The target was an AsnC-family transcriptional regulator from Rhodovulum, possibly just one domain of it. The site bound by the antibody Fv in the models combined a glutamate-rich helical face with neighbouring loops and the edge of a strand. Every structure and every effect on binding described here was predicted by computation, not measured.

Target sequence: MSTCVFVQLRCRPGKTYEVAEEIVLRELHSELYSTSGEFDLLLKLYIPKDEDIGKFINDRLLDVPGIERSLTTLTFNAF

Starting Fv: VH: EVQLVESGGGLVQPGGSLRLSCAASGFTFSKQYMNWVRQAPGKGLEWVSYITRRSRFIYYADSVKGRFTISRDNAKNSLYLQMNSLRAEDTAVYYCARDIYYRGSMDAFDHWGQGTLVTVSS VL: DIQLTQSPSSLSASVGDRVTITCQASQDNGGYLNWYQQKPGKAPKLLIYDNDKLETGVPSRFSGSGSGTDFTFTISSLQPEDIATYYCQQADDSNVITFGGGTKVEIK

Folding the sequences together gives this model.
């Protein structure tokens, strides 16, 4: 059983594609997109329900160099 | 112990070519971003180029774009700089430098080689 | 590209003096400015990264501060071994890396 989580990332100026490359190599996401607006990347993740979501994201994703801030959006139901 | 050793410098005529090498040891080379930085005699530091760990992204200073090519061979722990169409203003000591990348930051150079001198003169 | 203007271009001070070097960037790129020391005939050495973070093994008399476009490097008590040229450095939003012109520090 997994929880679907979306993470938006704001990257250091000029570093969005380098950050995306590292995320691809970690193979954590089901989907990854570059986006316009306040954030630079959007990730869709499936996190096992027995894991701490905050710790999972912090330990496995947010130590990628070049990330300035993140916004995690939990989901409750799919339609 | 981290070591970076440049080689391949020498005297070359204007319009000539030269290939620099940097041998890396004491760290996992394939996980690091690498740079070339040069310093003309009596002058300041000038960044030349960098390359990401899998060569996916490569950037050059405008002064060398189109003439220089950075590359790496991760199996041989080696960084290269192919320099073509050399000019007198390319005369400098060329340093191989490692990016701080692995430590949660970017674009700082935490280890440098001893440098190799390139002289472009008729 | 970011232009980095270092001041002064050279200075002379006594052992024990507080030394201040400034670096002004032509645009704000997030405060990721770095400082290097280069002794004559040697490769540069990283002292400070990301504005105010001290590199491993670097004495605590070295510090960095500032934000936006205005950055300061300080040696709190100048030592004889600190004779060197000091450079600031930053990357722009197109991944072009720039060094300041350097500041030569001499003992009186």
């Amino acid at each position: 059983m997994s929880t679907c989580v979306f993470v938006q990332l704001r990257c250091r100026p000029g570093k969005t594609y380098e950050v995306a490359e590292e995320i691809v190599l970690r193979e954590l996401h089901s989907e990854l997109y570059s986006t316009s607006g306040e954030f630079d990347l959007l990730l869709k993740l499936y996190i096992p329900k027995d894991e701490d979501i905050g710790k999972f994201i912090n330990d496995r994703l947010l130590d990628v160099p070049g990330i300035e801030r993140s916004l995690t959006t939990l989901t409750f139901n799919a339609f | 112990e981290v070591q970076l050793v440049e080689s391949g410098g020498g005297l070359v005529q204007p319009g000539g070519s030269l290939r620099l090498s940097c041998a890396a040891s004491g760290f996992t080379f394939s996980k690091q971003y690498m740079n070339w930085v040069r310093q003309a005699p009596g002058k300041g530091l000038e960044w030349v180029s960098y390359i990401t760990r899998r060569s996916r992204f490569i950037y050059y200073a405008d002064s060398v774009k189109g003439r220089f090519t950075i590359s790496r061979d991760n199996a041989k722990n080696s960084l290269y700089l192919q320099m073509n169409s050399l000019r007198a203003e390319d005369t400098a000591v060329y340093y191989c430098a490692r990016d701080i990348y692995y430590r949660g930051s970017m674009d700082a150079f935490d280890h440098w080689g001893q440098g190799t001198l390139v002289t472009v003169s008729s | 590209d970011i232009q980095l203007t270092q001041s002064p271009s050279s200075l002379s001070a006594s052992v024990g003096d507080r030394v201040t070097i400034t670096c002004q960037a032509s645009q704000d790129n997030g405060g990721y400015l770095n400082w290097y020391q280069q002794k004559p005939g040697k490769a540069p050495k990283l002292l400070i990264y990301d504005n105010d973070k001290l590199e491993t093994g670097v004495p605590s008399r070295f510090s960095g501060s500032g934000s936006g476009t205005d950055f300061t490097f300080t040696i709190s008590s100048l030592q004889p071994e600190d004779i060197a040229t000091y450079y600031c450095q930053q990357a722009d939003d197109s991944n072009v890396i720039t060094f300041g012109g350097g500041t030569k520090v001499e003992i009186k």

Residues are numbered sequentially along each chain, not by an antibody scheme. At the start, CDR-H2 of the heavy chain lay against target Glu18, Glu21 and Glu22, while CDR-H3 reached target Arg12, Lys15 and Pro65. The light chain met the target from Arg12 to Lys15 and at Glu68. Each mutant was built on the running best and compared with it.

The first mutant, heavy Arg56→Lys + light Asn95→Gly, decreased predicted affinity. Lysine still rested against target Glu21 but lacked arginine's salt bridge. Light Asn95 had hydrogen-bonded to target Lys15 and the Gly14 backbone, whereas glycine, having no side chain, held no lasting contact. Either loss could have contributed.

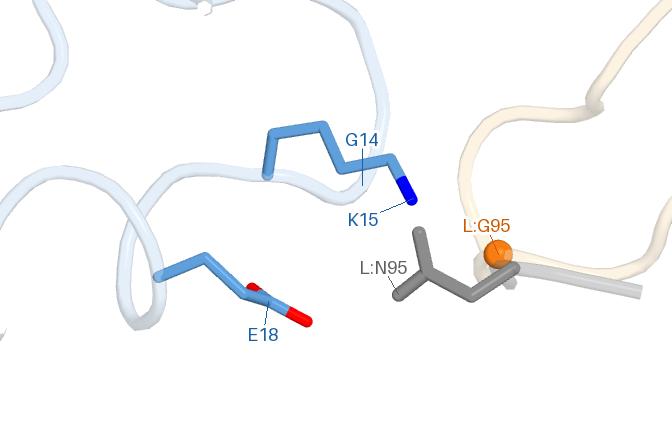
Light Asn95→Gly beside target Gly14, Lys15 and Glu18, with the old side chain in gray, the new residue in orange and target residues in blue. Throughout, dashed lines are the polar contacts of just the one model drawn; the text goes by what most predictions agree on, which may be fewer bonds.

Heavy Arg54→Val was predicted to be neutral and was not kept. Arginine had leaned on target Leu25, while valine only grazed target Glu21, and heavy Tyr50 lost its hydrogen bond to target Glu18. Heavy Arg53 took over the Leu25 contact, which may have compensated.

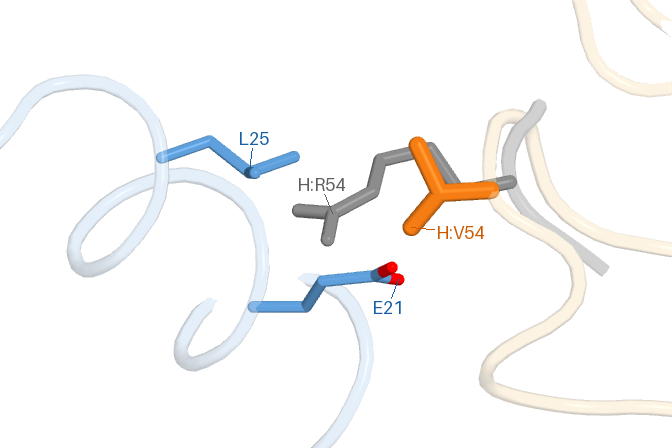
Heavy Arg54→Val with target Glu21 and Leu25.

With heavy Arg53→Glu + light Tyr32→Thr, predicted affinity decreased sharply. The arginine had formed a salt bridge with target Glu22, and the tyrosine had lain against target Arg12 while hydrogen-bonding to Glu68. The mutant could not be placed reliably on the target, so its contacts were unknown. Repulsion between glutamates and the short reach of threonine were both plausible causes.

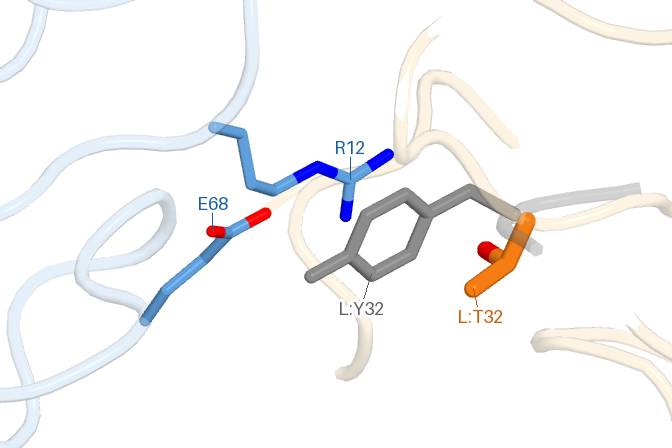
Light Tyr32→Thr, laid onto the earlier design's pose, with target Arg12 and Glu68.

Light Asp93→Asn left predicted affinity essentially unchanged and was set aside. Acid and amide both packed against target Pro13, suggesting that this CDR-L3 contact did not need a charge. A new hydrogen bond from heavy Ser105 to target Arg12 brought no evident gain.

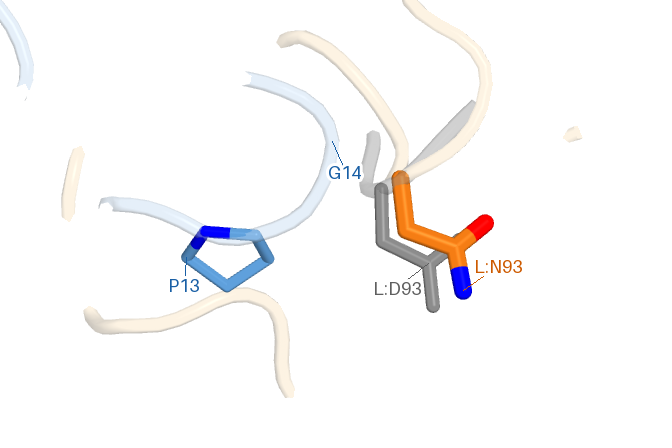
Light Asp93→Asn next to target Pro13 and Gly14.

Heavy Arg54→Val + heavy Met106→Trp was predicted to be deleterious. Tryptophan kept methionine's contacts with target Arg12, Lys15 and Pro65, added Glu18 and Gly66, and hydrogen-bonded to Arg12 through its backbone. However, valine again gave up target Leu25, heavy Tyr50 lost its bond to Glu18, and light Asn95 stopped packing against Lys15. The bulky ring may have made its contacts at its neighbours' expense.

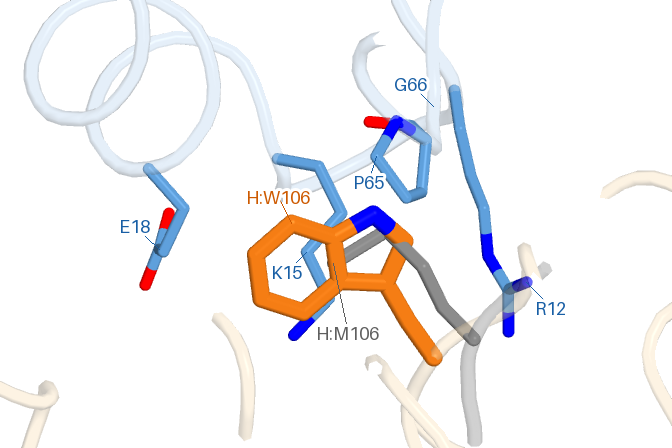
Heavy Met106→Trp among target Arg12, Lys15, Glu18, Pro65 and Gly66.

Light Tyr32→Met, on its own, decreased predicted affinity. Methionine merely brushed target Arg12 and had no hydroxyl to offer target Glu68. This CDR-L1 position seemed to suit tyrosine because it supplies both a flat surface for an arginine and a hydrogen-bond donor for a carboxylate.

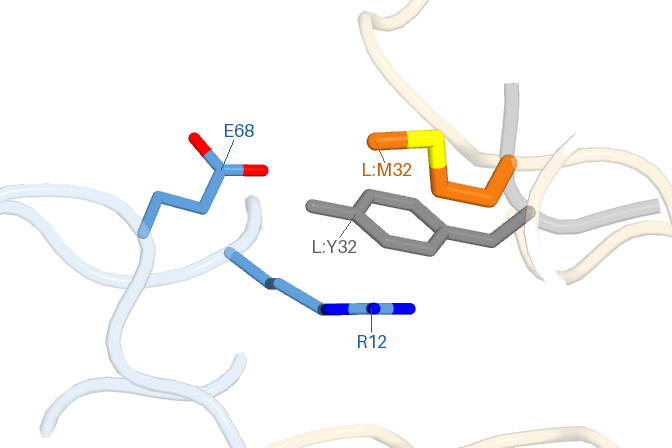
Light Tyr32→Met with target Arg12 and Glu68.

Heavy Tyr50→Phe was neutral in the prediction, so the starting design remained the running best. Removing the hydroxyl erased hydrogen bonds to target Lys15 and Glu18 and left no persistent contact. Those bonds may have been worth little more than the bonds to water that they replaced.

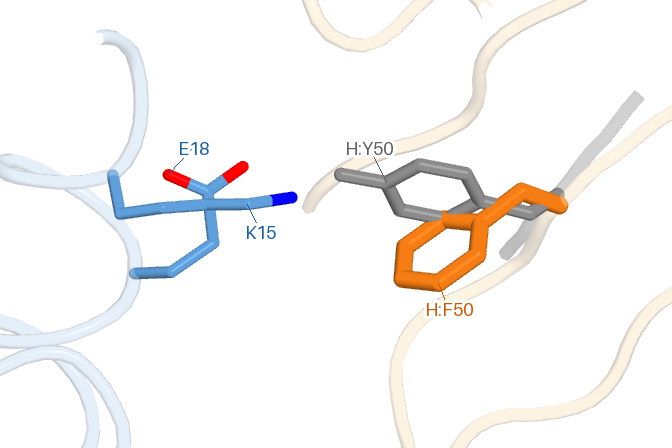
Heavy Tyr50→Phe near target Lys15 and Glu18.

Heavy Arg56→Lys + light Asp93→Ser increased predicted affinity and became the running best. Lysine again touched target Glu21 without the salt bridge, serine kept aspartate's contact with target Pro13, and heavy Ser105 gained a hydrogen bond to target Arg12. That bond had also appeared in a neutral mutant, so the contacts did not readily explain the gain. A small, uncharged residue may have sat more comfortably against proline, but neither substitution was tested alone.

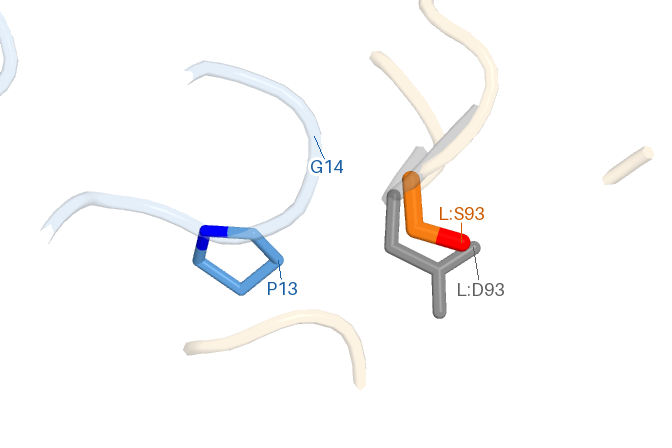
Light Asp93→Ser next to target Pro13 and Gly14.

Heavy Asp99→Glu + heavy Met106→Arg was predicted to be beneficial, and both were carried forward. Neither acid at heavy position 99 engaged the target steadily. Methionine had packed against target Arg12, Lys15 and Pro65; arginine lay along Lys15, Pro65 and Gly66 and formed a salt bridge with Glu18. That pairing may have outweighed the nearby positive charge of Lys15. Among other shifts, heavy Tyr33 moved its hydrogen bond from target Glu18 to Glu22, and heavy Arg103 reached the backbone of target Asn58.

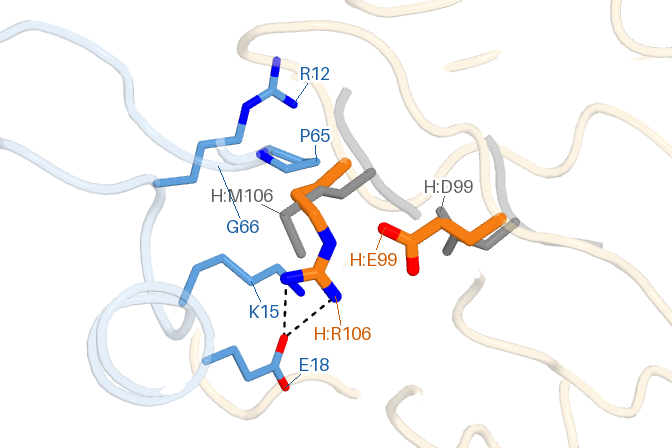
Heavy Asp99→Glu + heavy Met106→Arg with target Arg12, Lys15, Glu18, Pro65 and Gly66.

Heavy Gln32→Arg made no appreciable difference to predicted affinity and was not retained. Consistent with this, neither side chain at this CDR-H1 position stayed in contact with the target.

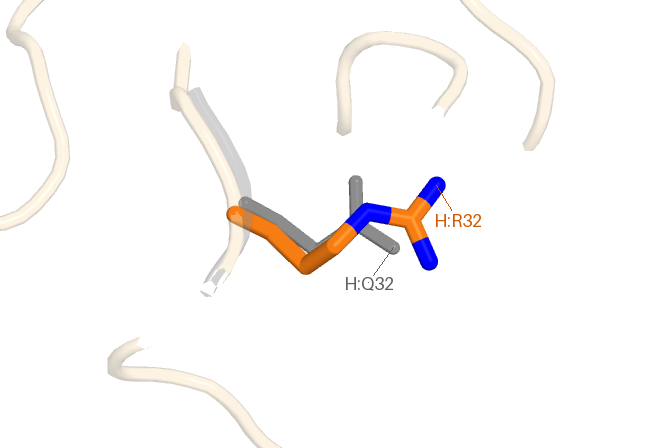
Heavy Gln32→Arg, with no target residue close enough to be drawn.

Predicted affinity increased with heavy Thr52→Asn, which joined the running best. Threonine had packed against target Glu18, whereas asparagine hydrogen-bonded to target Glu21, its amide plausibly a good donor for this acidic helix. Heavy Tyr33 also gained contact with target Pro65. The gain came although heavy Tyr59 lost its bond to Glu18 and heavy Lys56 lost a salt bridge that it had by then formed with Glu21.

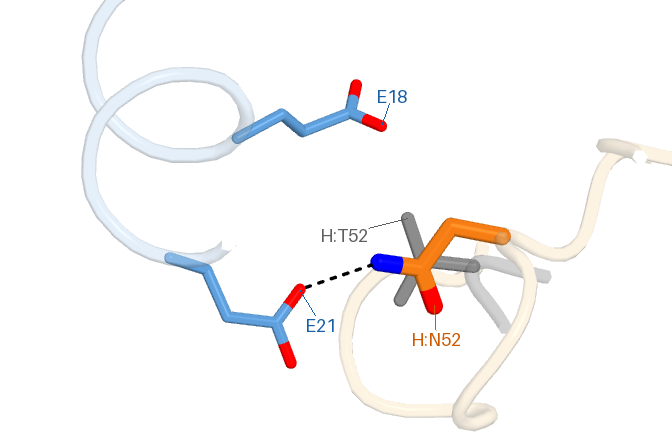
Heavy Thr52→Asn with target Glu18 and Glu21.

Heavy Arg106→Thr + heavy Asp107→Asn decreased predicted affinity. Threonine still touched target Lys15 and Pro65 but lost Arg12, Gly66 and the salt bridge to Glu18. Asparagine reduced aspartate's salt bridge with Lys15 to a hydrogen bond. A new backbone bond between heavy Gly104 and target Gly66 apparently could not make up for the lost charge pairs and packing.

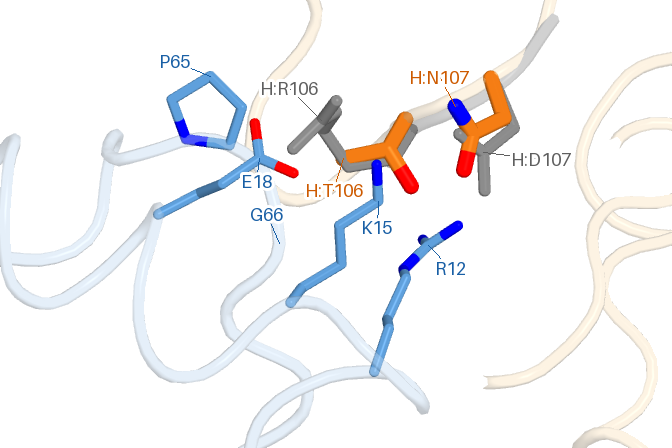
Heavy Arg106→Thr + heavy Asp107→Asn with target Arg12, Lys15, Glu18, Pro65 and Gly66.

Heavy Arg103→Gly + light Ser93→Asp was predicted to be strongly deleterious. The arginine had hydrogen-bonded to target Asn58 and rested on Asp63, while the serine had touched target Pro13. No trustworthy model of the mutant complex emerged. Glycine may have removed an anchor and loosened CDR-H3, and the restored aspartate may have added to the cost.

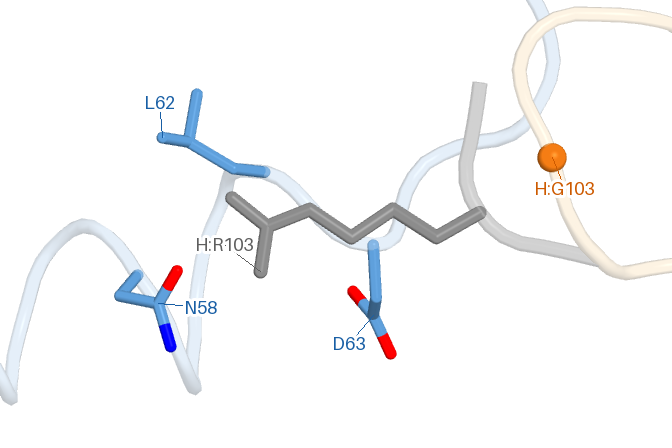
Heavy Arg103→Gly, laid onto the earlier design's pose, with target Asn58, Leu62 and Asp63.

Heavy Gln32→Arg + heavy Arg54→Val + light Glu55→Tyr increased predicted affinity, and all three entered the running best. Heavy position 32 and light position 55 had no stable target contact before or after, and this time valine preserved the packing against target Leu25. Heavy Lys56 regained its salt bridge to target Glu21 as heavy Asn52 lost its bond there. Heavy Tyr101 gained a hydrogen bond to target Arg26, although heavy Arg53 also came near that positive charge. Both heavy substitutions had been neutral alone on earlier designs, so the gain could have come from the light tyrosine or from the combination.

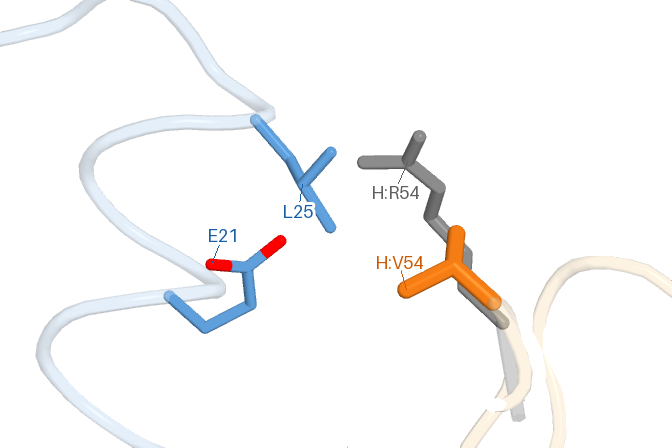
Heavy Arg54→Val beside target Glu21 and Leu25.

A large decrease in predicted affinity followed heavy Arg106→Phe + light Ser93→Asp. Phenylalanine packed against target Lys15 and Pro65 but lost Gly66 and could not pair with Glu18, and heavy Arg53 stopped packing against target Glu22. Aspartate kept the contact with target Pro13. The missing salt bridge was a likely contributor, though the added light-chain charge could not be excluded.

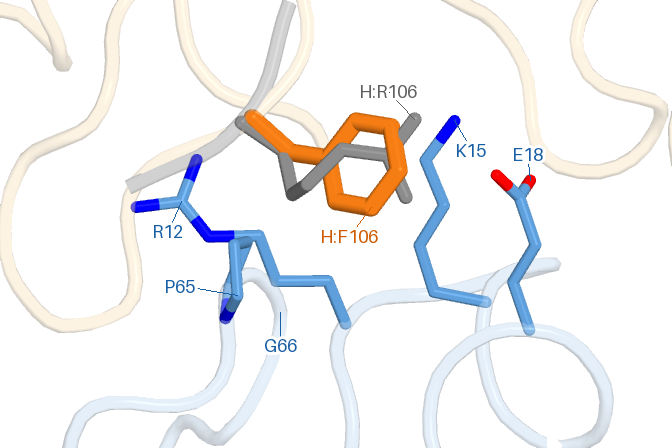
Heavy Arg106→Phe among target Arg12, Lys15, Glu18, Pro65 and Gly66.

Heavy Tyr101→Leu + heavy Arg106→Trp + light Asp92→His was predicted to be highly deleterious. Leucine retained target Pro65 but lost tyrosine's hydrogen bonds to Arg26 and Asp63. Tryptophan reached target Val19 while forfeiting the Glu18 salt bridge, and histidine lost aspartate's faint contact with target Pro13. The bonds from heavy Gly104 to target Gly66 and from light Tyr32 to target Glu68 also disappeared. Hydrophobic packing seemed a poor replacement for this polar network.

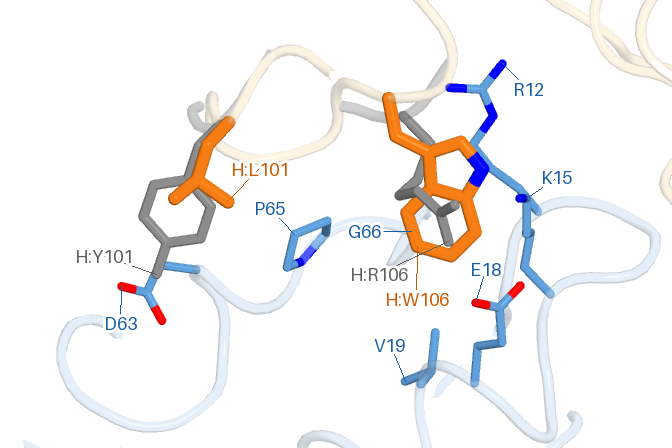
Heavy Tyr101→Leu + heavy Arg106→Trp with target Arg12, Lys15, Glu18, Val19, Asp63, Pro65 and Gly66.

With heavy Tyr50→Arg + heavy Ser105→Phe, predicted affinity decreased greatly. The tyrosine had packed against and hydrogen-bonded to target Glu18, and the serine had skimmed target Arg12, Pro65 and Gly66. The mutant's position on the target was too uncertain to read new contacts. Arginine may have been repelled by target Lys15, or phenylalanine may have crowded the target loops.

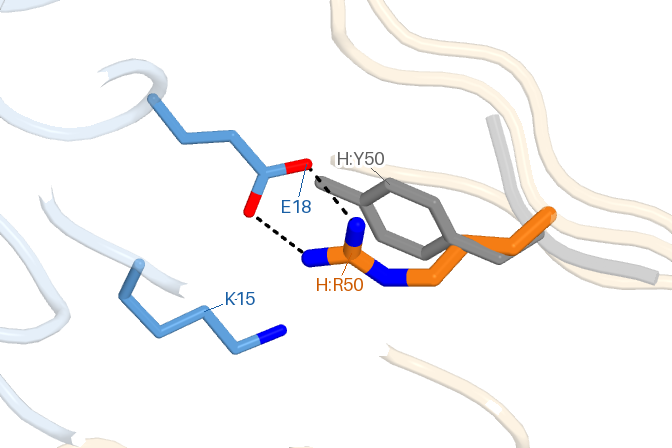
Heavy Tyr50→Arg near target Lys15 and Glu18.

The best design overall carried heavy Gln32→Arg + Thr52→Asn + Arg54→Val + Arg56→Lys + Asp99→Glu + Met106→Arg, together with light Glu55→Tyr + Asp93→Ser. Its predicted affinity was far higher than that of the starting Fv, and its interface was modelled with confidence.

Final Fv: VH: EVQLVESGGGLVQPGGSLRLSCAASGFTFSKRYMNWVRQAPGKGLEWVSYINRVSKFIYYADSVKGRFTISRDNAKNSLYLQMNSLRAEDTAVYYCAREIYYRGSRDAFDHWGQGTLVTVSS VL: DIQLTQSPSSLSASVGDRVTITCQASQDNGGYLNWYQQKPGKAPKLLIYDNDKLYTGVPSRFSGSGSGTDFTFTISSLQPEDIATYYCQQADSSNVITFGGGTKVEIK

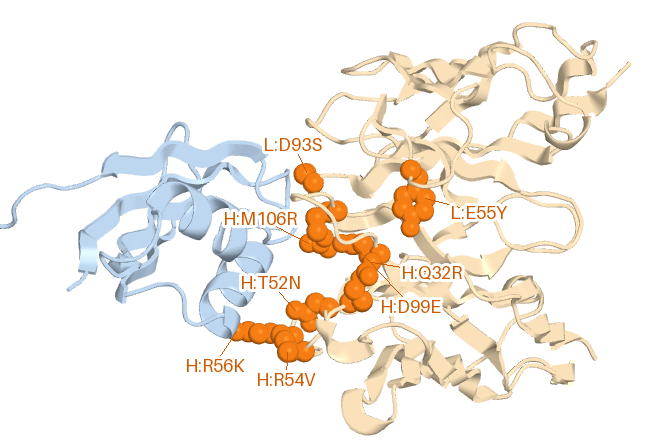
The whole final complex, with the target in pale blue, the Fv in pale orange and side chains that differ from the start as orange spheres.

Against this target, the predictions favored a binder that paired with the site's charges while packing over its loops. At the centre, that meant arginine at heavy 106, reaching target Glu18 while covering Pro65 and Gly66, and aspartate at heavy 107 facing target Lys15. Along the helix, heavy Arg53 and Lys56 met target Glu22 and Glu21, respectively, with heavy Phe57 supplying aromatic packing and asparagine preferred over threonine at heavy 52. Tyrosines combined packing with hydrogen bonding at light 32, against target Arg12 and Glu68, and at heavy 101, against target Arg26, Asp63 and Pro65. Near target Pro13 and Gly14, the favored designs had uncharged polar residues, light Ser93 and Asn95. Heavy 54 tolerated valine, and heavy 50 tolerated phenylalanine in the starting design.

The predictions disfavored replacing light Tyr32. They also disfavored mutants that put an aromatic residue at heavy 106, neutralized heavy 106 and 107, placed an acid at heavy 53 or returned one to light 93, trimmed heavy Tyr101, heavy Arg103 or light Asn95, or combined arginine at heavy 50 with bulk at heavy 105. Those changes were all tested in combination, so the warning against any single one is less certain.